# Reshaping a minibinder against a Spizellomyces SPX protein

Our target is an SPX domain-containing protein from Spizellomyces.

Target sequence: MKFAQHLQEKRHTPWLQYYTDYKELKKVLKRLEKEHKTHSQTFPILDSLPPATRFTHKAIQDEFFNQLEQEVDKVEWFYLVILEKVQKQCQEVMANWFWATHHRPHHAHHQDTAPSPPPSLISHHLHNLLTTITRMQANFLPLNRLAIAKILKKHDKLESTHGGAATKQAMVERIRQHRRFWDADELNKVAADVKSFRWELNKARIRLESDSVL

Starting binder: MKEELEKLKKNFENASEEKRKEVKKYYDMAVEVVESEGVKEDDPFARIFLRFMNRLLAKEEFERLL

Predicted structure:
Amino acid sequence: MKFAQHLQEKRHTPWLQYYTDYKELKKVLKRLEKEHKTHSQTFPILDSLPPATRFTHKAIQDEFFNQLEQEVDKVEWFYLVILEKVQKQCQEVMANWFWATHHRPHHAHHQDTAPSPPPSLISHHLHNLLTTITRMQANFLPLNRLAIAKILKKHDKLESTHGGAATKQAMVERIRQHRRFWDADELNKVAADVKSFRWELNKARIRLESDSVL
Amino acid sequence: MKEELEKLKKNFENASEEKRKEVKKYYDMAVEVVESEGVKEDDPFARIFLRFMNRLLAKEEFERLL
């Protein structure tokens, strides 16, 4: 209860619908727990058999992992949407700055070409980019990884009590291998490029201010 | 920087038609600027931009492992 409430309180409100629905997954695990209790009360002699031998257990277990996969798909989809958006914005900001500072066209005049963006406008765009990236890196991705790890731990604790097998380590490794959001290498590399670009922009601005003391 | 630019040209040629259309404006800008006499081999903006563009155009298998 407190953990689920703390997850909800930390979520970034504009992205609320894209986070892992921990409470819905927990409801399926409550049904799995009830299935174990009902079986033990109804068939006490058969309760020593592995839970996997029961169709009722398999059905709820399959539902749990199917719903988990749907949540993982949702998180992956949103990660890729934000990654594409950030990559397009990053491309535009860097290319326009690079062109404006290094382009010397033979026929270009201010009326035929877009004016160079001021350094403050570029810094504003880089700030907005980094804000979005940081929200992904510090909030959306860690909270979803935590929710997935916690619900798998909860599943395994329930199943180990009744002779079932642990699944968390294998499922997390499968997600890490097949889902780009888990390690988020692409986003981390874009973040590094944006930070390096901002660093170089700040250095260039400082040199320009020093030269203007004339 | 020439190595980075040649890699970019190869990645652009190997990219899908849809991807080439999407990035062509910025690809053409990168090629023109880097080939101009005004860009030094160690220009930090050029290196960051070419690294970013190469990563954007590189073929990546989006399938998580075979």
């Amino acid at each position: 209860m407190k953990f689920a409430q703390h997850l909800q309180e930390k979520r970034h409100t504009p992205w609320l619908q894209y986070y892992t629905d921990y409470k819905e997954l927990k409801k399926v695990l409550k049904r799995l727990e009830k299935e174990h209790k009902t079986h033990s009360q109804t068939f006490p002699i058969l309760d020593s058999l592995p839970p996997a031998t029961r169709f009722t257990h398999k059905a709820i277990q399959d539902e749990f992992f199917n719903q988990l996969e749907q949540e993982v798909d949702k998180v992956e989809w949103f990660y890729l949407v934000i990654l594409e958006k950030v990559q397009k914005q990053c491309q535009e900001v860097m290319a326009n700055w690079f062109w404006a500072t290094h382009h010397r066209p033979h026929h270009a005049h201010h009326q035929d070409t877009a004016p160079s963006p001021p350094p403050s406008l570029i810094s504003h765009h880089l700030h907005n980019l980094l804000t979005t990236i940081t929200r992904m890196q510090a909030n959306f991705l860690p909270l979803n990884r935590l929710a997935i790890a916690k619900i798998l731990k909860k599943h395994d604790k329930l199943e180990s009590t009744h002779g079932g097998a642990a699944t968390k380590q294998a499922m997390v490794e499968r997600i890490r291998q097949h889902r780009r959001f888990w390690d988020a290498d692409e986003l981390n590399k874009v973040a590094a490029d944006v930070k390096s670009f901002r660093w170089e922009l700040n250095k260039a601005r400082i040199r320009l201010e020093s030269d203007s003391v004339l | 920087m020439k190595e980075e630019l040649e890699k970019l040209k190869k990645n652009f040629e190997n990219a899908s038609e849809e991807k080439r259309k999407e990035v062509k404006k910025y690809y053409d800008m990168a090629v023109e600027v880097v080939e101009s006499e005004g860009v030094k081999e160690d220009d930090p903006f050029a290196r960051i931009f070419l690294r970013f563009m190469n990563r954007l155009l590189a073929k990546e298998e989006f399938e998580r492992l075979l």

Every structure and change in binding here is a computer prediction, not a measurement.

## 1. R55Y and L65E

We begin with R55Y and L65E. In the binder's third helix, R55 forms a salt bridge with target D193 and hydrogen-bonds to the backbone of target K189. Loop residue L65 only grazes target H178.

Probably, the pair leaves the binder holding the target less tightly, so we keep the start as our working design. Y55 rests against K189 without either polar link, and E65 finds no steady partner. Losing arginine's charge is a plausible cause, though we cannot separate the substitutions.

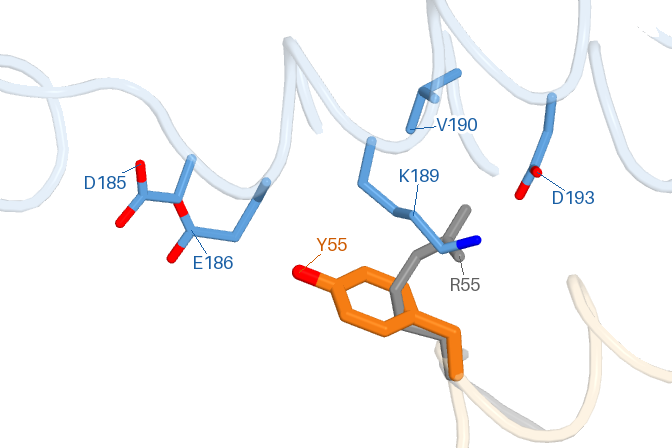
R55Y near target K189 and D193, with the old side chain gray, the new one orange and target residues blue. Each close-up shows one of several predicted models, with close polar atoms joined by dashes; the text goes by what most predictions agree on, which may be fewer bonds.

## 2. E22L and F62M

Next come E22L and F62M. E22, in the binder's second helix, pairs with target K88 but lies near the like-charged target E84. Loop residue F62 leans on target R180.

Together they are predicted to weaken binding greatly, and we drop them. L22 just brushes target K88 and Q91, M62 has no lasting contact, and the binder's E32 and V33 leave target W99. The damage may therefore extend along the helix.

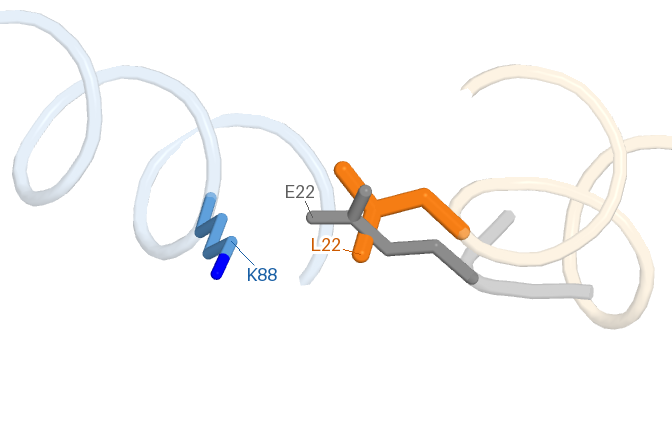
E22L beside target K88.

## 3. F45V and R55F

Now take F45V with R55F. F45, early in the binder's third helix, nestles among target W97, F197, E200 and L201, while R55 makes its polar links to target K189 and D193.

Predicted binding by this variant falls far behind the working design, which stays. The complex cannot be placed reliably, so we have no new contacts to read. Presumably, shrinking a hydrophobic anchor while removing a salt bridge costs too much.

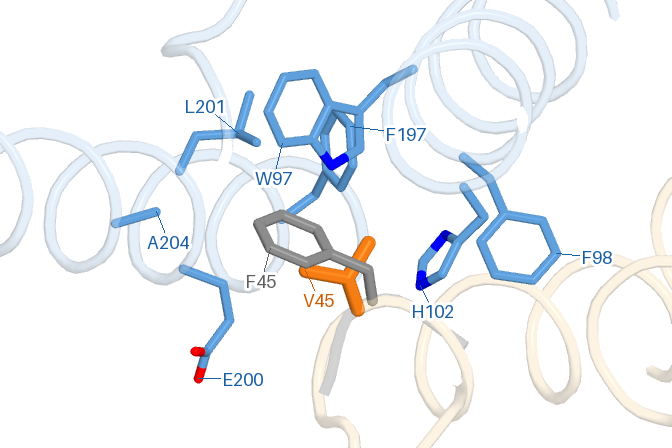
F45V with target W97, F197, E200 and L201.

## 4. V33Q and F62E

Here we try V33Q and F62E. The binder's V33, in the second helix, touches target F98, W99 and H102, and its F62 lies against target R180.

The pair probably leaves binding about as tight, and we do not adopt it. Q33 keeps F98 and H102, while E62 has no steady contact. The binder's neighboring E63 now forms a salt bridge with R180, which may offset the lost packing.

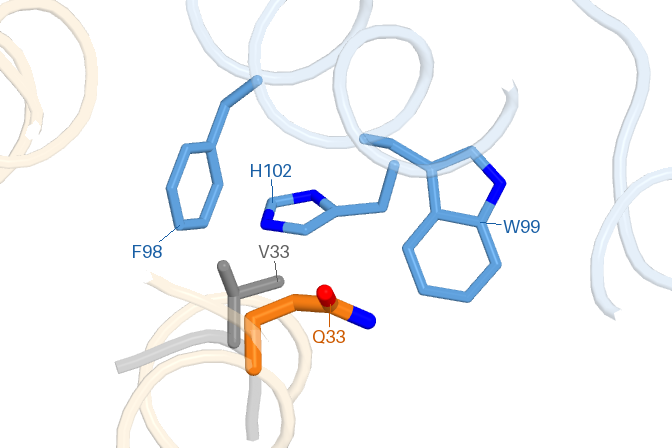
V33Q beside target F98, W99 and H102.

## 5. F45W

Consider F45W alone, which enlarges the binder ring that sits against target W97, F197, E200 and L201.

This substitution is predicted to weaken binding, so phenylalanine stays. Tryptophan touches the same residues, but the binder's I48 loses contact with target D193. My inference is that the larger ring fits less well and nudges the helix.

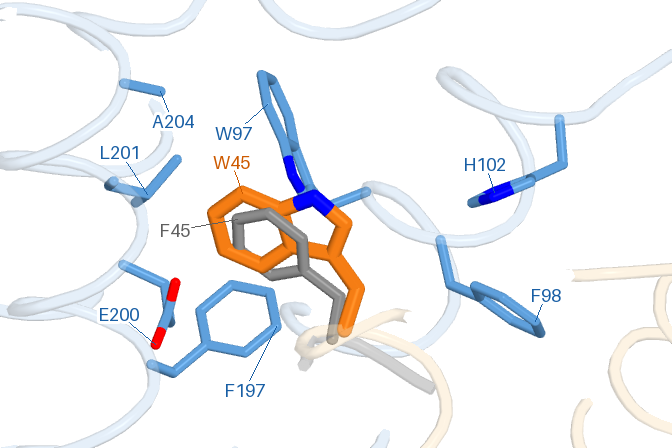
F45W among target W97, F197, E200 and L201.

## 6. Y26A and F49Y

We turn to Y26A and F49Y. The binder's second-helix Y26 covers target Q91, E92 and A95, and its third-helix F49 meets target M94, A95 and F98.

In the prediction, this variant binds much like the working design, which we keep. A26 reaches only Q91, while Y49 preserves the old ring's contacts. Perhaps the ring at 26 is dispensable, or perhaps the two changes cancel.

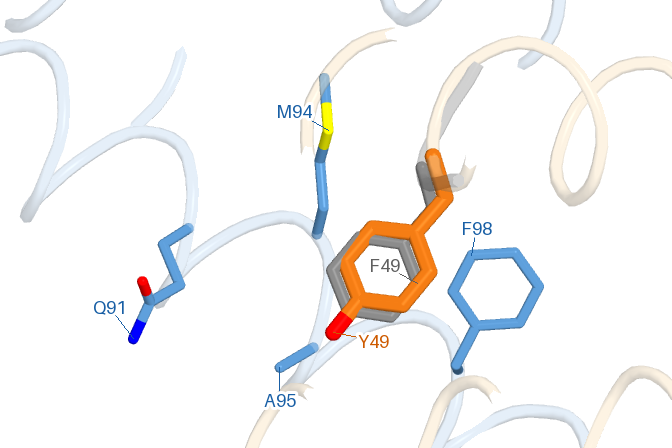
F49Y against target M94, A95 and F98.

## 7. E22A and F52L

Next we pair E22A with F52L. The binder's E22 has its salt bridge to target K88, and F52, in the third helix, spans target Q87, C90, Q91 and M94.

Most likely the binder holds on about as tightly, and the working design stands. A22 makes no steady contact, and L52 keeps only C90 and Q91. The binder's F62 gains packing on target Q177, H178 and R179, possibly in compensation. So the K88 salt bridge looks nonessential.

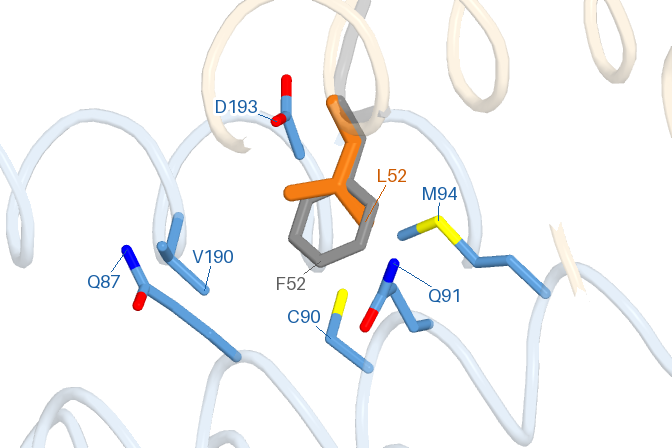
F52L near target Q87, C90, Q91 and M94.

## 8. M53Q

Now we make M53Q, where the binder's third-helix methionine rests on target Q91.

The substitution is expected to leave binding essentially unchanged, and we keep methionine. Q53 retains the packing and adds a hydrogen bond to Q91. An amide must give up water to make such a bond, so the net gain may be nil.

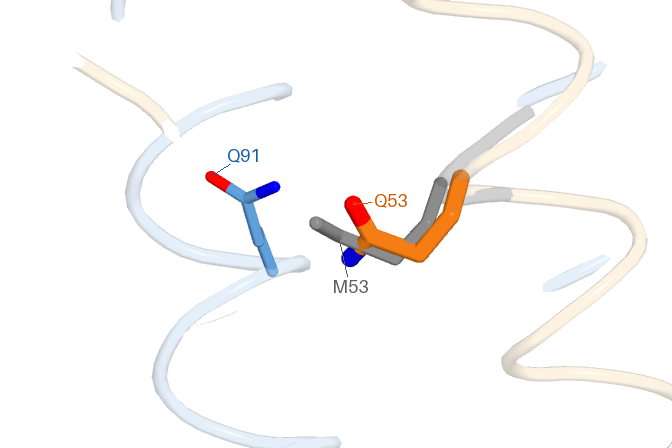
M53Q beside target Q91.

## 9. F45W and F62L

This trial combines F45W with F62L. The binder's F45 sits against target W97, F197, E200 and L201, and its F62 against target R180.

Modelled binding trails the working design by a wide margin, so we discard both. W45 trades L201 for target H102, and L62 has no stable partner. Binder E63 again pairs with R180, evidently without rescuing things. The result is worse than F45W alone, suggesting that leucine adds a cost here.

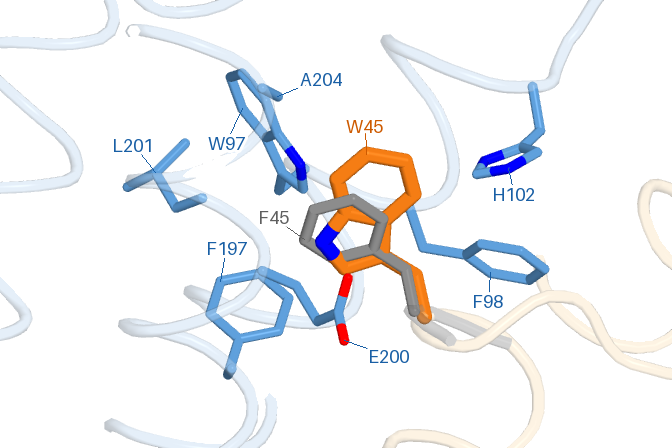
F45W with target W97, H102, F197, E200 and L201.

## 10. P44V and F52M

Now come P44V and F52M. P44 opens the binder's third helix and touches target E200, while F52 lies across target Q87, C90, Q91 and M94.

Probably, these leave the binder far more loosely attached, and neither is kept. V44 still meets E200, but M52 exchanges Q87 and Q91 for target D193, and binder R55 loses its hydrogen bond to target K189. Proline may help shape the helix start, and flexible methionine may replace a ring poorly.

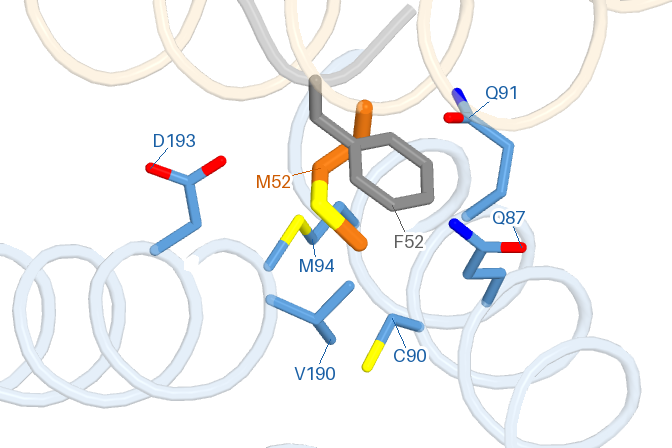
F52M among target Q87, C90, Q91, M94 and D193.

## 11. F52M and R64Y

We try F52M again, this time with R64Y. Binder F52 covers the same patch around target C90, and loop residue R64 presses against target R180 despite their shared positive charge.

The combination is predicted to weaken binding, and we set it aside. M52 holds target C90, Q91 and M94 but misses Q87, and Y64 only skims target H178. Both methionine variants lose ground, which casts suspicion on it without isolating its effect.

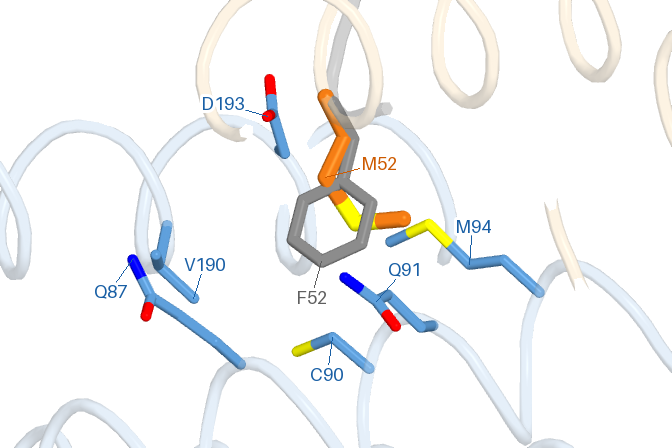
F52M near target Q87, C90, Q91 and M94.

## 12. K59Q

Look now at K59Q, in the loop after the binder's third helix. The lysine has no steady contact with the target.

Predicted binding by this variant surpasses that of the working design, so we carry K59Q forward. Glutamine hydrogen-bonds to target Q87, although binder E22 loses its salt bridge with target K88. A neutral amide can both donate and accept hydrogen bonds, and here it may help tether the loop.

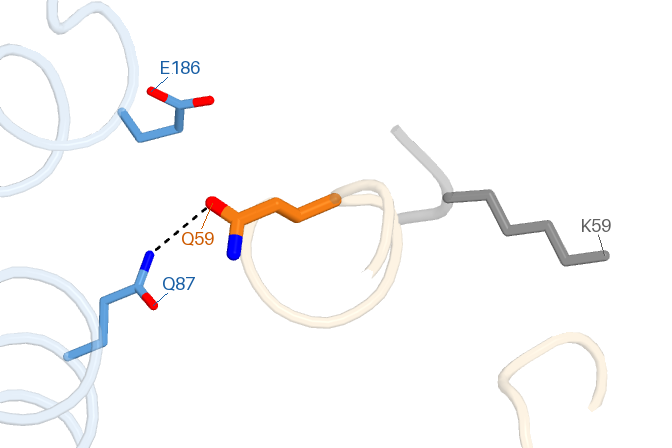
K59Q near target Q87 and E186, with the old binder laid onto the new pose.

## 13. R51Y and F52Y

On that background we make R51Y and F52Y, neighbors in the binder's third helix. R51 forms a salt bridge with target D193, and F52 packs against target Q87, C90, Q91 and M94.

The pair probably loosens binding a great deal, so we reject it. Y51 merely rests on D193. Y52 keeps its packing and adds a hydrogen bond to the backbone of Q87. The missing salt bridge could be responsible, as could crowding from the added hydroxyl.

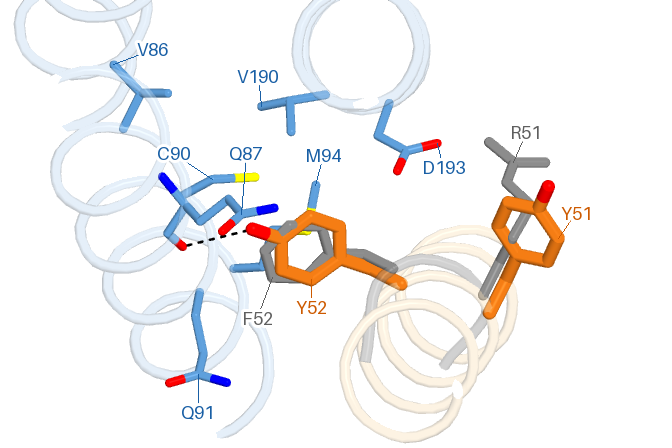
F52Y and R51Y with target Q87, C90, Q91, M94 and D193.

## 14. L56H and E60P

Next are L56H and E60P. The binder's L56, late in the third helix, touches target Q87. In the working design, loop residue E60 forms a salt bridge with target R180.

Together they are predicted to strengthen binding, and both join the working design. H56 still packs on Q87, and P60 has no steady contact, so the contacts do not explain the gain. Histidine might suit its polar neighbor, or proline might stiffen the loop.

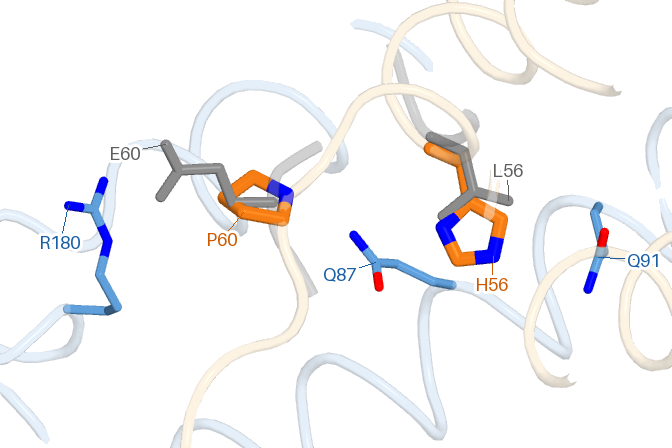
L56H and E60P with target Q87, Q91 and R180.

## 15. V23T and R64E

We move to V23T and R64E. The binder's second-helix V23 grazes target Q91, and its loop residue R64 now just brushes target E84.

Computed binding exceeds that of the working design, and we keep both. T23 still only grazes Q91, but binder E22 now hydrogen-bonds to it. E64 packs on target L80 despite the nearby negative charge of target E76. Binder F62 gains target L83, and binder L65 gains L80. Better seating of the tail on this hydrophobic patch may explain the improvement, though neither substitution is isolated.

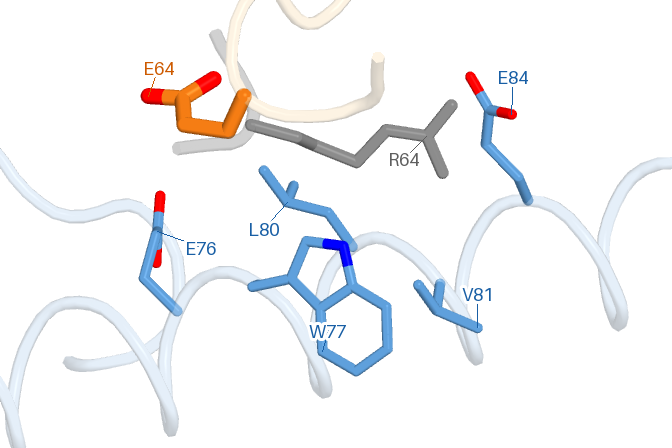
R64E near target E76, W77, L80, V81 and E84.

## 16. M53Q

We return to M53Q, with the binder's methionine now making only glancing contact with target Q91.

This time it probably leaves the binder holding less tightly, so methionine stays. Q53 makes no hydrogen bond, and binder E22 loses its own to Q91. Glutamine may disturb an arrangement that was absent when we first tried it, so its effect seems to depend on the background.

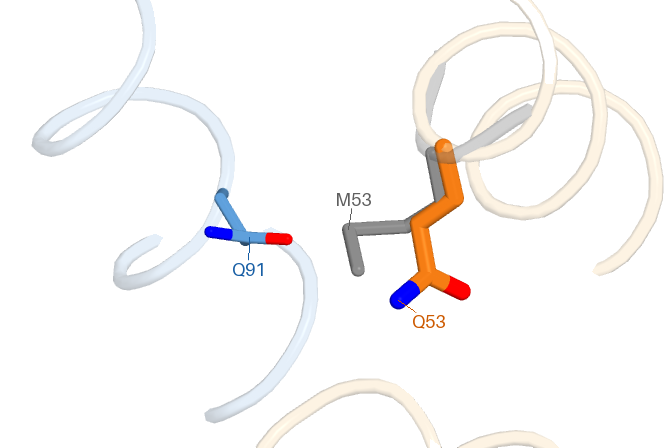
M53Q next to target Q91.

## The final design

Our best design carries V23T, L56H, K59Q, E60P and R64E. It is predicted to bind far more tightly than the start, with a confidently modelled interface.

Final binder: MKEELEKLKKNFENASEEKRKETKKYYDMAVEVVESEGVKEDDPFARIFLRFMNRHLAQPEFEELL

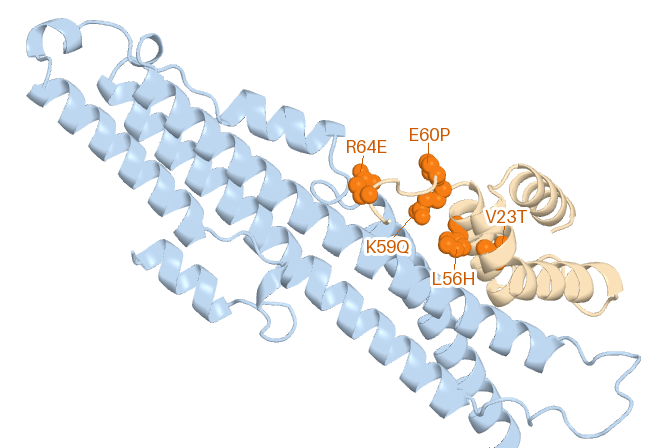
The final complex, with the target pale blue, the binder pale orange and side chains that differ from the start as orange spheres.

## What this target wants

The predictions favor a hydrophobic core, with binder F45, I48, F49 and F52 against the face formed by target C90, M94, W97, F98 and F197. Binder M29 and V33 extend it toward target W99. Phenylalanine is preferred to tryptophan at 45. At 52, leucine passes in one pairing, while the methionine and tyrosine variants fare badly.

Around that core, the predictions favor arginines at binder positions 51 and 55, facing target D193. Every variant with an aromatic ring there loses ground, though always alongside another substitution. Glutamine at binder position 59 suits target Q87 and is the one gain we can assign to a single change.

At the tail, the favored arrangement combines H56 and P60 with binder F62, E64 and L65 seated around target L80. The predictions argue against enlarging the ring at 45, stripping charge from the arginines facing D193, and putting glutamine at 53 once E22 is bonded to target Q91.